Designing a minibinder against an LprI domain protein

How can a small helical protein grip a surface where greasy side chains lie among acidic and basic ones? Covering nonpolar patches is favorable, but any charged group buried along the way needs a partner to replace the water it loses. The target posing this problem is a lysozyme inhibitor LprI N-terminal domain-containing protein from Paraburkholderia.

Target sequence: MYFFAIGHRDAILARHVVRMIGVTATVLGTLFAASRPAQAASFPCRYSVSASEKLVCEDPELSLLDDKLAALYSHAKYLAPDIEALEADRISQWSWRQRQCKDKACVINWYIRRIAELNADIQQGQQAQILSLKANLTAQGLFPDAQNAVLELKGVRPPSDTGKQ

Starting binder: SELLRILLRMSMEAAAVAISQLRRDNGNGELTSEDLEELIEEVEEVLEETDDPDEREQLPRILSVLYFVKNGRGV

Modelled complex:
């Protein structure tokens, strides 16, 4: 009756089934004007299941951290060389929090760590973007002083106010 | 609704991976944002009408996954 779901085949099977169902459900012109409940987080809190989800919904500080993390993730996606790896890590980290965090201290520490990790990812992505732009400007024949001027005008290289160069 | 039956047999992490991959895998049969919103509404309608204790326990878990993938947030 049921196909057995063991490891790798579960992920593959789900992908194929969704493709078939997605084709049949592509056209729906229905306007859904359903009102959403007010909440500090980005989703209806009536569906909170885990202790961590309930804490985020109940606590404005945690809701603000969630908003900050979501904004950082959007920025990291824009800069990421491998968006699929970034999303896989996001799901893994979320799943750990869902299973393991039972109080506010755990949830705060989780958000602080995740924010730091995504900030590092953003910094690395920005540096890679600057290097790529410099390579393109060099290929166009610009000398280093002109390259730096272009980088500053585009806002990719902010002036250093802590170090002199 | 067949997708819903399949998702109900998966862990939350496996379901999140499956939905996330289907939104990015290819241009044919890809799960669009509109498709995801339709799925969410289907699950919400089933949850409102069901008397099945298993569905009342499991459907909120599926909604948590679907909203997580939809919004890209850490809730």
């Amino acid at each position: 009756m049921y196909f057995f779901a063991i490891g790798h085949r579960d992920a593959i099977l789900a992908r194929h089934v969704v493709r078939m169902i997605g084709v049949t459900a592509t056209v729906l012109g229905t306007l859904f004007a359903a009102s959403r409940p007010a909440q500090a987080a980005s989703f209806p809190c009536r569906y909170s299941v885990s202790a961590s989800e309930k804490l985020v919904c109940e606590d404005p500080e945690l809701s603000l951290l969630d908003d900050k993390l979501a904004a950082l993730y959007s920025h990291a996606k824009y800069l990421a060389p491998d968006i699929e790896a970034l999303e896989a890590d996001r799901i893994s980290q979320w799943s750990w929090r869902q299973r393991q965090c039972k109080d506010k201290a755990c949830v705060i520490n989780w958000y602080i760590r995740r924010i730091a990790e995504l900030n590092a990812d953003i910094q690395q992505g920005q540096q890679a973007q600057i290097l790529s732009l410099k390579a393109n400007l060099t290929a166009q024949g610009l000398f280093p002083d002109a390259q730096n001027a272009v980088l500053e005008l585009k806002g990719v290289r902010p002036p250093s106010d802590t170090g002199k160069q | 609704s067949e997708l819903l039956r399949i998702l109900l047999r998966m862990s939350m992490e496996a379901a999140a991976v499956a939905i996330s991959q289907l939104r990015r895998d290819n241009g044919n049969g890809e799960l669009t944002s509109e498709d995801l919103e339709e799925l969410i509404e289907e699950v919400e309608e089933v949850l409102e009408e069901t008397d099945d204790p298993d569905e009342r326990e499991q459907l909120p878990r599926i909604l948590s996954v679907l909203y997580f993938v939809k919004n890209g947030r850490g809730v």

All structures here are predicted, and each outcome comes from comparing computed interfaces, with nothing measured. Every round makes substitutions in the parent, the best binder so far. When several change together, their separate effects can only be inferred.

Round 1. What follows from Ala16 to Val and Glu44 to Arg?

Result: The variant is a much poorer predicted binder, with no reliable placement on the target. In the parent, Ala16 rests against target Ile91, and Glu44 hydrogen-bonds to target Tyr47. Valine may crowd the first contact, or arginine may disrupt the second. The parent stays.

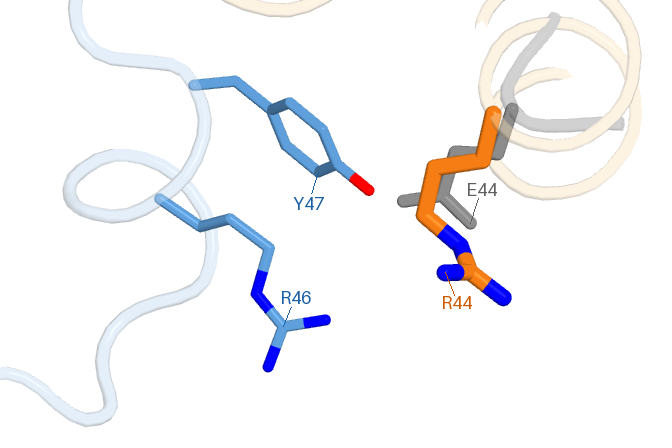
Glu44 to Arg near target Arg46 and Tyr47, with the old side chain gray, the new one orange and target residues blue. Throughout, dashed lines are the polar contacts of just the one model drawn; the text follows the consensus of the predictions, so the two can differ.

Round 2. How does the binder fare with Ser20 to Thr, Leu22 to Met, Asp35 to Val and Leu47 to Arg?

Result: It is a poorer predicted binder, and its position becomes uncertain. The parent's Ser20 hydrogen-bonds to target Glu87, and its Leu47 lies against target Tyr47; the other two make no lasting contact. Putting a charge in place of that leucine is one plausible cost. None is kept.

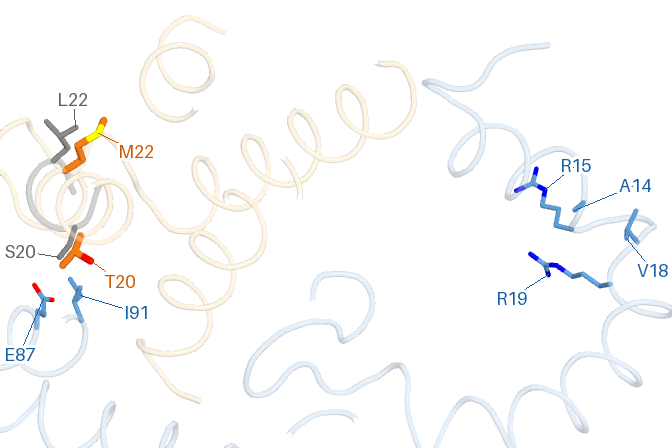
Ser20 to Thr and Leu22 to Met, with target Arg15, Val18, Glu87 and Ile91.

Round 3. What about Ile6 to Val, Leu47 to Tyr, Glu48 to Asp and Gly74 to Glu?

Result: This is a better predicted binder and becomes the parent. Gly74, in the binder's tail, only grazed the target. Glu74 forms a salt bridge with target Arg90, contacts Leu69 and Trp110, and makes backbone hydrogen bonds to Asp66 and Arg97, which probably anchors the tail. The binder's new Tyr47 still meets target Tyr47, Asp48 brushes target Arg46, and Val6 stays clear. The binder shifts, and its Glu13 loses a hydrogen bond to target Ser95.

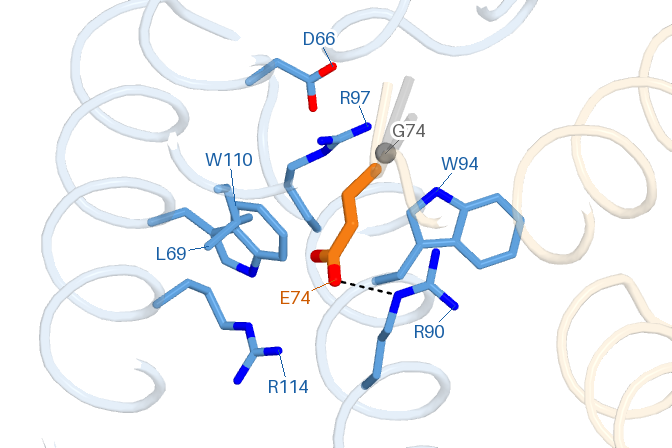
Gly74 to Glu among target Asp66, Leu69, Arg90, Arg97 and Trp110.

Round 4. Do Glu30 to Thr and Glu37 to Asp matter?

Result: Predicted binding is about the same, so the parent stands. Neither position holds a steady contact before or after, which likely explains the tolerance. The binder moves, bringing its Asn71 against target Ser42.

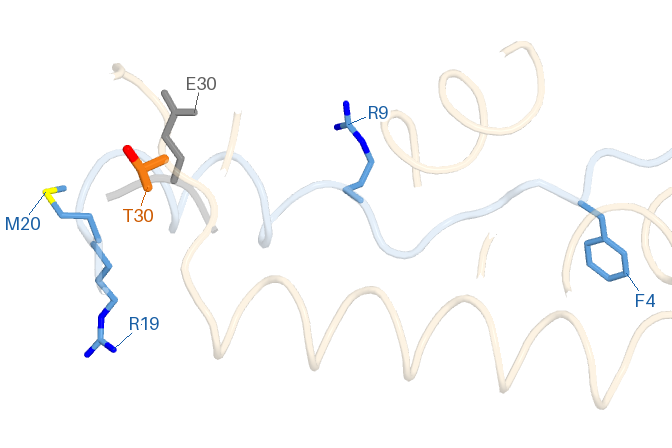
Glu30 to Thr, with target Phe4, Arg9, Arg19 and Met20.

Round 5. What comes of Glu13 to Leu, Ala16 to Leu, Leu63 to Phe and Arg73 to Phe?

Result: A much poorer predicted binder emerges, with no dependable arrangement, and is dropped. The parent's Glu13 pairs with target Arg99, and its Arg73 with target Asp66 and Asp67. Nonpolar replacements cannot make these salt bridges. Added bulk might also crowd position 16 against target Ile91, or position 63 against target Tyr47.

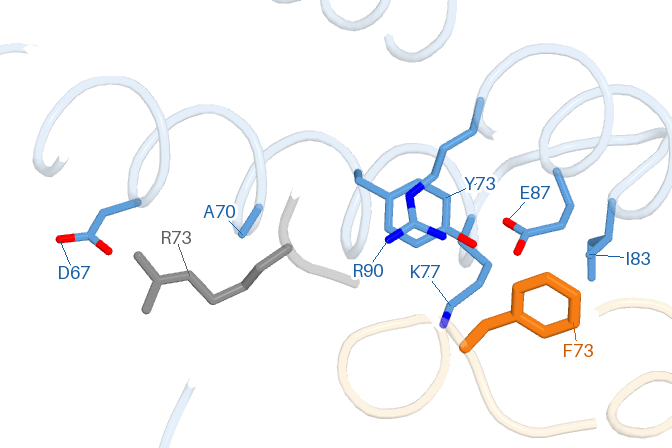
Arg73 to Phe, laid onto the parent's pose, near target Asp67, Ala70 and Arg90.

Round 6. Where do Val17 to Tyr, Val69 to His and Asn71 to Thr lead?

Result: They give a better predicted binder, and all carry forward. Tyr17 keeps valine's contact with target Ile91 and also reaches Ala88. His69 skims target Ile91, while Thr71 gives up asparagine's hydrogen bond to the backbone of target Ala41. As the binder shifts, its Ser64 hydrogen-bonds to target Gln98 and its Glu74 settles against target Trp94 and Tyr111. The gain may come from this reseating as much as from the larger ring.

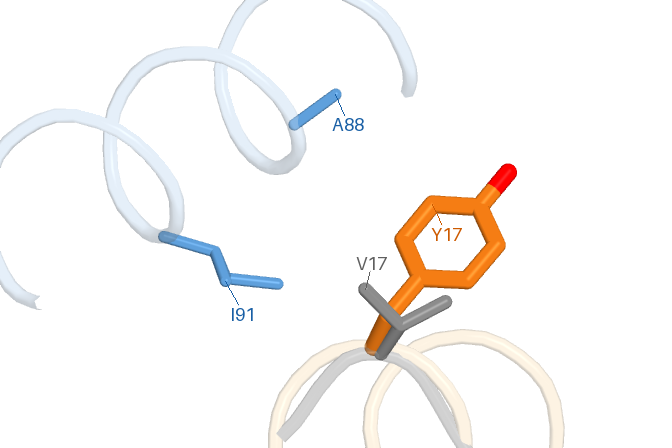
Val17 to Tyr beside target Ala88 and Ile91.

Round 7. What is the effect of Glu13 to Lys and Ala16 to Tyr?

Result: The pair makes a much poorer predicted binder and is discarded. Lys13 loses glutamate's contacts with target Ser95 and Arg99, as expected when a base replaces an acid facing arginine. Tyr16 leaves target Ile91 and only grazes Trp94. Binder residues Met12, Tyr17 and Arg24 also lose contacts, suggesting that their helix is pushed away.

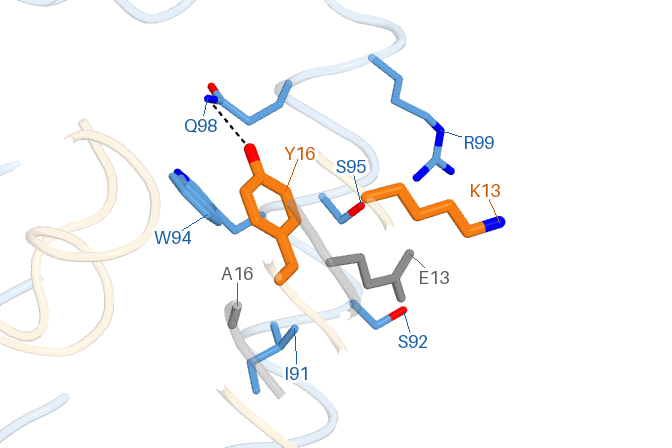
Glu13 to Lys and Ala16 to Tyr, facing target Ile91, Trp94, Ser95 and Arg99.

Round 8. How do Ser33 to Glu, Glu74 to Gly and Val75 to Phe play out?

Result: The parent stays, as this is a much poorer predicted binder. Gly74 retains backbone hydrogen bonds to target Asp66 and Arg97, but loses the Arg90 salt bridge and the side-chain packing. Phe75 leaves valine's place by target Glu53 and Val56 for Phe43 and Pro44. Position 33 remains out of contact. Backbone bonds alone seem insufficient to seat the tail well.

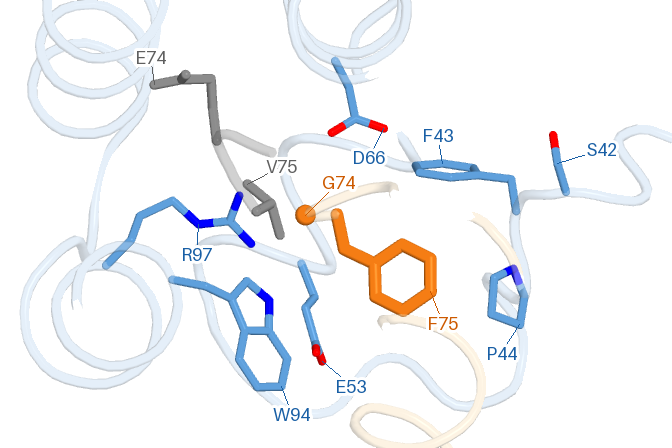
Val75 to Phe and Glu74 to Gly, with target Phe43, Pro44, Asp66 and Arg97.

Round 9. What happens with Val65 to Tyr, Phe68 to Ser and Gly72 to Trp?

Result: The design is a much poorer predicted binder and is set aside. It docks differently. Tyr65 still meets target Trp94, but Ser68 loses phenylalanine's packing against target Arg90, Ile91 and Trp94. Trp72 trades glycine's backbone hydrogen bond to target Arg90 for contacts around Tyr73, Lys77 and Glu87. These new contacts apparently cannot make up for what is lost.

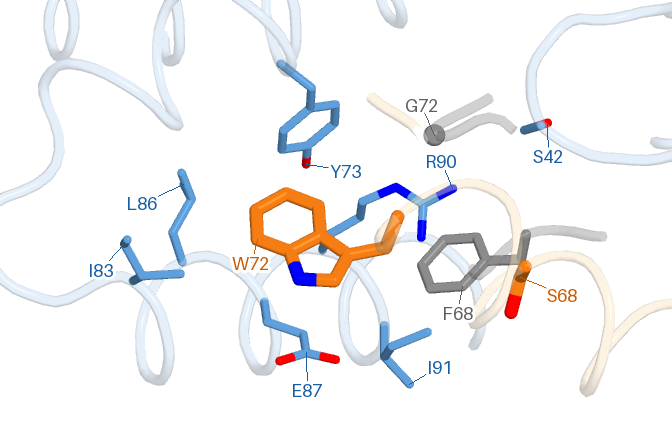
Gly72 to Trp and Phe68 to Ser, near target Tyr73, Glu87, Arg90 and Ile91.

Round 10. What about Leu36 to Ile, Tyr67 to Phe, Glu74 to Gly and Val75 to Phe?

Result: These yield a much poorer predicted binder, and none is retained. Position 36 stays off the interface, and Phe67 keeps target Phe43 but loses Pro44. Gly74 again forfeits the salt bridge, while Phe75 now lies by target Cys45, Glu53 and Cys57. The tail substitutions shared with round 8 are the likely cause, though neither is tested alone.

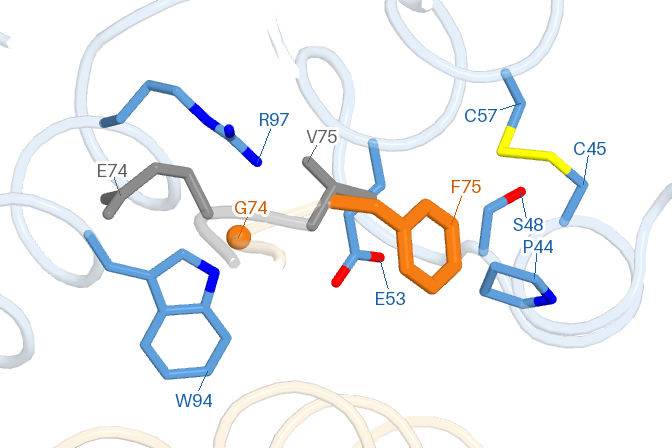
Val75 to Phe and Glu74 to Gly, with target Cys45, Glu53, Cys57 and Arg97.

Round 11. How does the interface respond to Glu13 to Thr and Ser64 to Ile?

Result: The variant adopts another orientation and is a much poorer predicted binder. Thr13 loses touch with target Ser95 and Arg99. Ile64 contacts target Phe43, Tyr47 and Trp94, but cannot make serine's hydrogen bonds to Glu53 and Gln98. A hydroxyl probably suits this partly polar spot better. The parent remains.

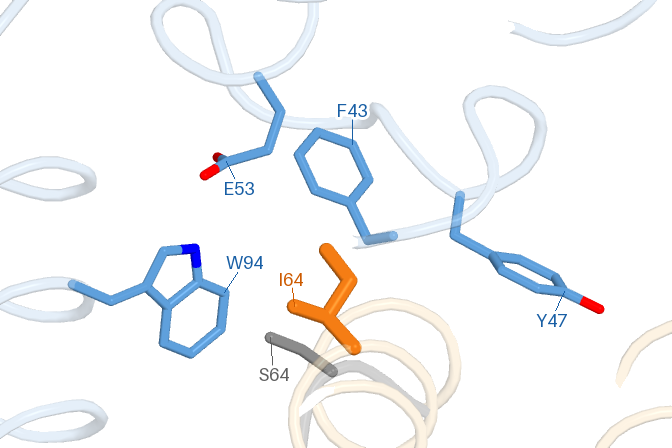
Ser64 to Ile, with the old binder laid onto the new pose, among target Phe43, Tyr47, Glu53 and Trp94.

Round 12. What follows from Tyr47 to Asn, Leu63 to Gln, Ser64 to Ala and Arg73 to Trp?

Result: A much poorer predicted binder, it cannot be placed reliably and is dropped. The parent's Tyr47 and Leu63 both cover target Tyr47, a job that polar amides probably do less well. Alanine also removes the hydroxyl at 64, and tryptophan the charge that pairs with target Asp66 and Asp67.

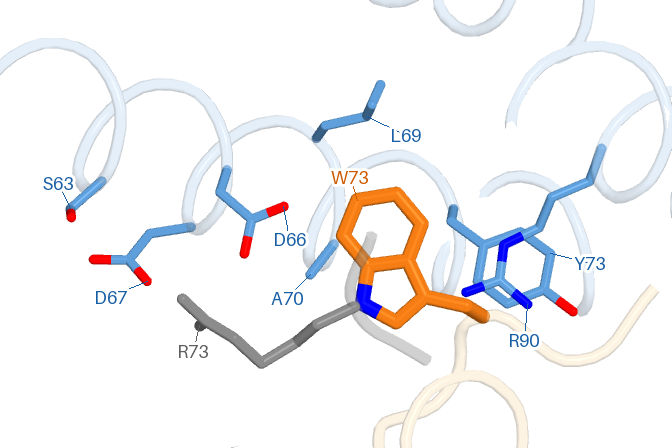
Arg73 to Trp, laid onto the parent's pose, near target Asp66, Asp67 and Arg90.

Round 13. What do Met12 to Glu and Pro60 to Lys do?

Result: They make a better predicted binder, which becomes the parent. Glu12 keeps methionine's contacts with target Trp94 and Gln98 and adds a hydrogen bond to Gln98, despite lying near the like-charged Glu53. Lys60, like proline, rests against target Tyr47 and Val49. The binder's Glu57 and Arg61 now reach target Val49, and its Tyr67 reaches target Tyr47. Removing proline may let this helix settle closer.

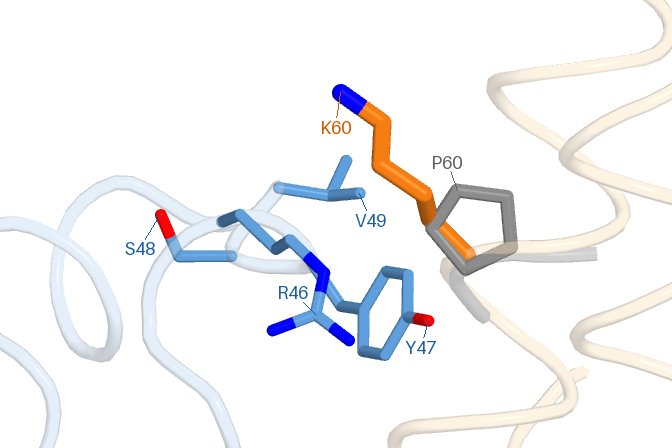
Pro60 to Lys beside target Tyr47 and Val49.

Round 14. How do Ser20 to Ile and Tyr67 to Leu compare with the parent?

Result: They produce a much poorer predicted binder and are not kept. Ile20 presses against target Glu87 and Ile91, which serine only skimmed. Leu67 retains target Phe43 and Pro44 but loses Tyr47, and the binder's tail rearranges. Either the lost ring or a greasy group against an acid could be responsible.

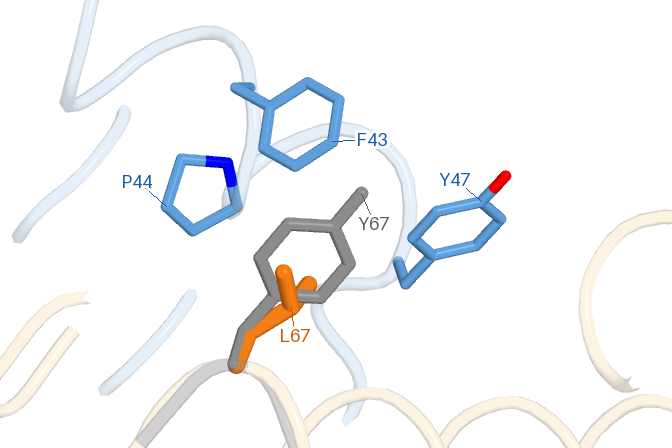
Tyr67 to Leu, with the old binder laid onto the new pose, by target Phe43, Pro44 and Tyr47.

Round 15. What comes of Lys60 to Glu and Val65 to Trp?

Result: This much poorer predicted binder sits differently and is discarded. Glu60 keeps target Tyr47 but loses Val49. Trp65 meets target Trp94, as valine did. Tyrosine at 65 also accompanied a changed orientation in round 9, so a large ring may not fit here.

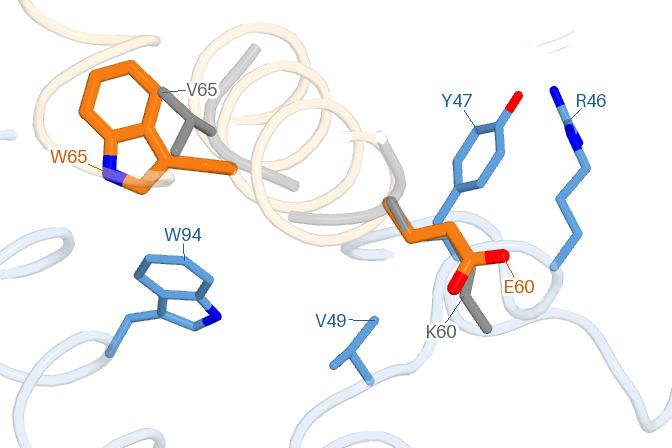
Lys60 to Glu and Val65 to Trp, with the old binder laid onto the new pose, near target Tyr47, Val49 and Trp94.

Round 16. What about Tyr47 to Leu, Ser64 to Arg and Val75 to Pro?

Result: The parent stands, since the variant is a much poorer predicted binder. Leu47 still meets target Tyr47, and Arg64 gains a salt bridge with target Glu53 while leaving Phe43. Pro75, lacking a backbone NH, loses valine's hydrogen bond to target Asp66 and its packing against Glu53 and Val56, bonding to Arg97 instead. Binder Arg73 and Glu74 lose contacts too, so a disturbed tail may outweigh the new charge pair.

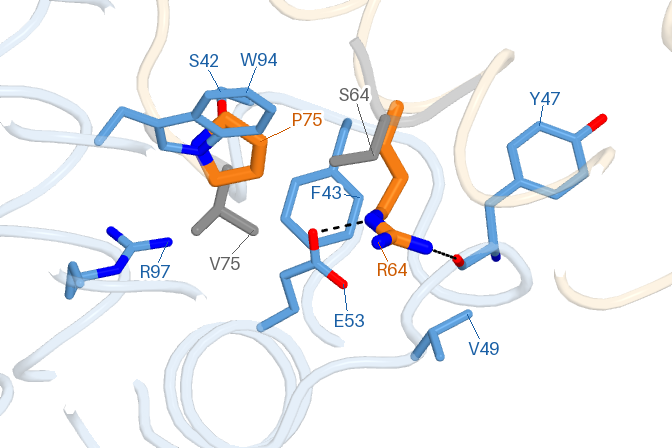
Val75 to Pro and Ser64 to Arg, with target Phe43, Tyr47, Glu53 and Arg97.

Round 17. Where do Glu13 to His, Tyr47 to Asp and Glu74 to Phe lead?

Result: They give a much poorer predicted binder, and all are dropped. His13 keeps target Ser95 but loses the Arg99 salt bridge, and Asp47 hardly reaches target Tyr47. Phe74 abandons the salt bridge with target Arg90 and takes Val75's place by target Phe43, Glu53 and Val56. Val75 moves toward target Leu69 and Arg90, whose charge it cannot balance.

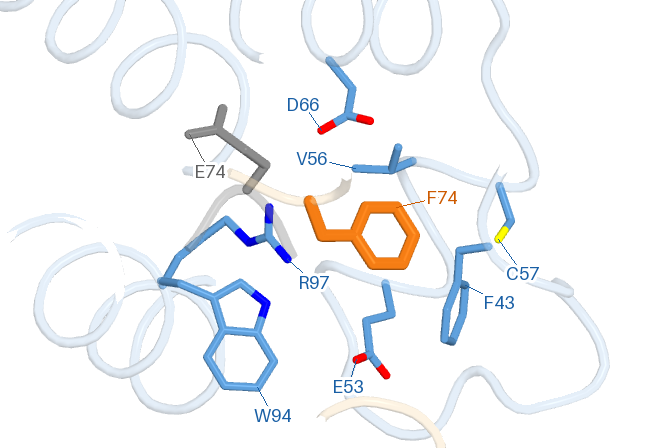
Glu74 to Phe among target Phe43, Glu53, Val56 and Trp94.

Round 18. What is the effect of Lys60 to Arg, Tyr67 to Arg and Arg73 to Phe?

Result: With no trustworthy placement, this is a much poorer predicted binder, and the parent stays. Position 60 keeps its charge, so the likelier costs lie elsewhere. Arg67 removes the ring that met target Phe43, Pro44 and Tyr47, and Phe73 cannot pair with target Asp66 and Asp67.

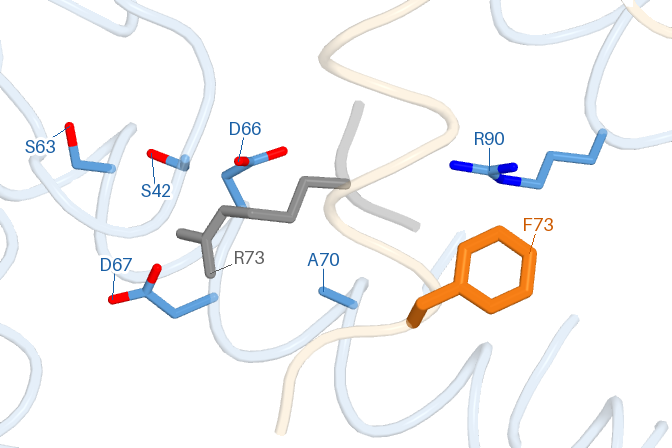
Arg73 to Phe, laid onto the parent's pose, near target Ser42, Asp66, Asp67 and Ala70.

The best design comes from round 13 and also carries the substitutions of rounds 3 and 6. It is a much better predicted binder than the start, with a confidently modelled interface.

Final binder: SELLRVLLRMSEEAAAYAISQLRRDNGNGELTSEDLEELIEEVEEVYDETDDPDEREQLKRILSVLYFHKTGREV

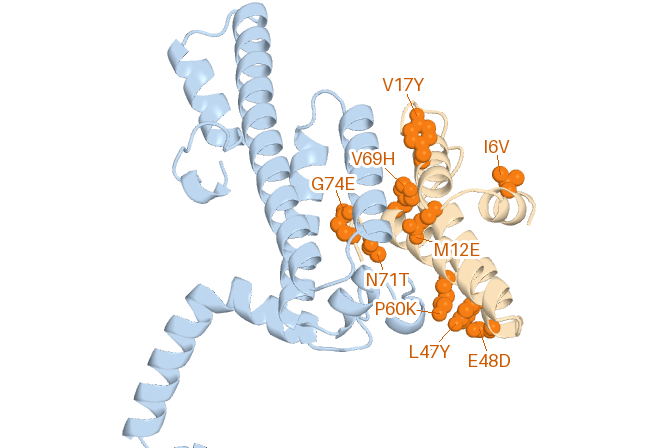
The final complex, with the target pale blue, the binder pale orange and side chains that differ from the start as orange spheres.

What does this target want? Bearing in mind that no substitution is tested alone, the predictions favor a tail with matched charges: Arg73 facing target Asp66 and Asp67, and Glu74 facing target Arg90. Gly72 and Val75 flank them and add backbone hydrogen bonds.

Along the binder's fourth helix, they favor aromatic rings at 67 and 68, over target Phe43 and Trp94 respectively, with a small hydroxyl at 64 and a compact valine at 65. Binder Glu44, Tyr47, Lys60 and Leu63 surround target Tyr47. On the second helix, the preference is for Glu12 by target Gln98, Glu13 by target Arg99, and a small Ala16 with Tyr17 against target Ile91.

The predictions discourage removing the charges at 13, 73 or 74, enlarging 16, 64, 65 or 72, replacing Val75 with phenylalanine or proline, and putting charged or small polar groups at 47. Extra hydrophobic bulk appears to be a poor trade wherever it displaces a well-placed polar partner.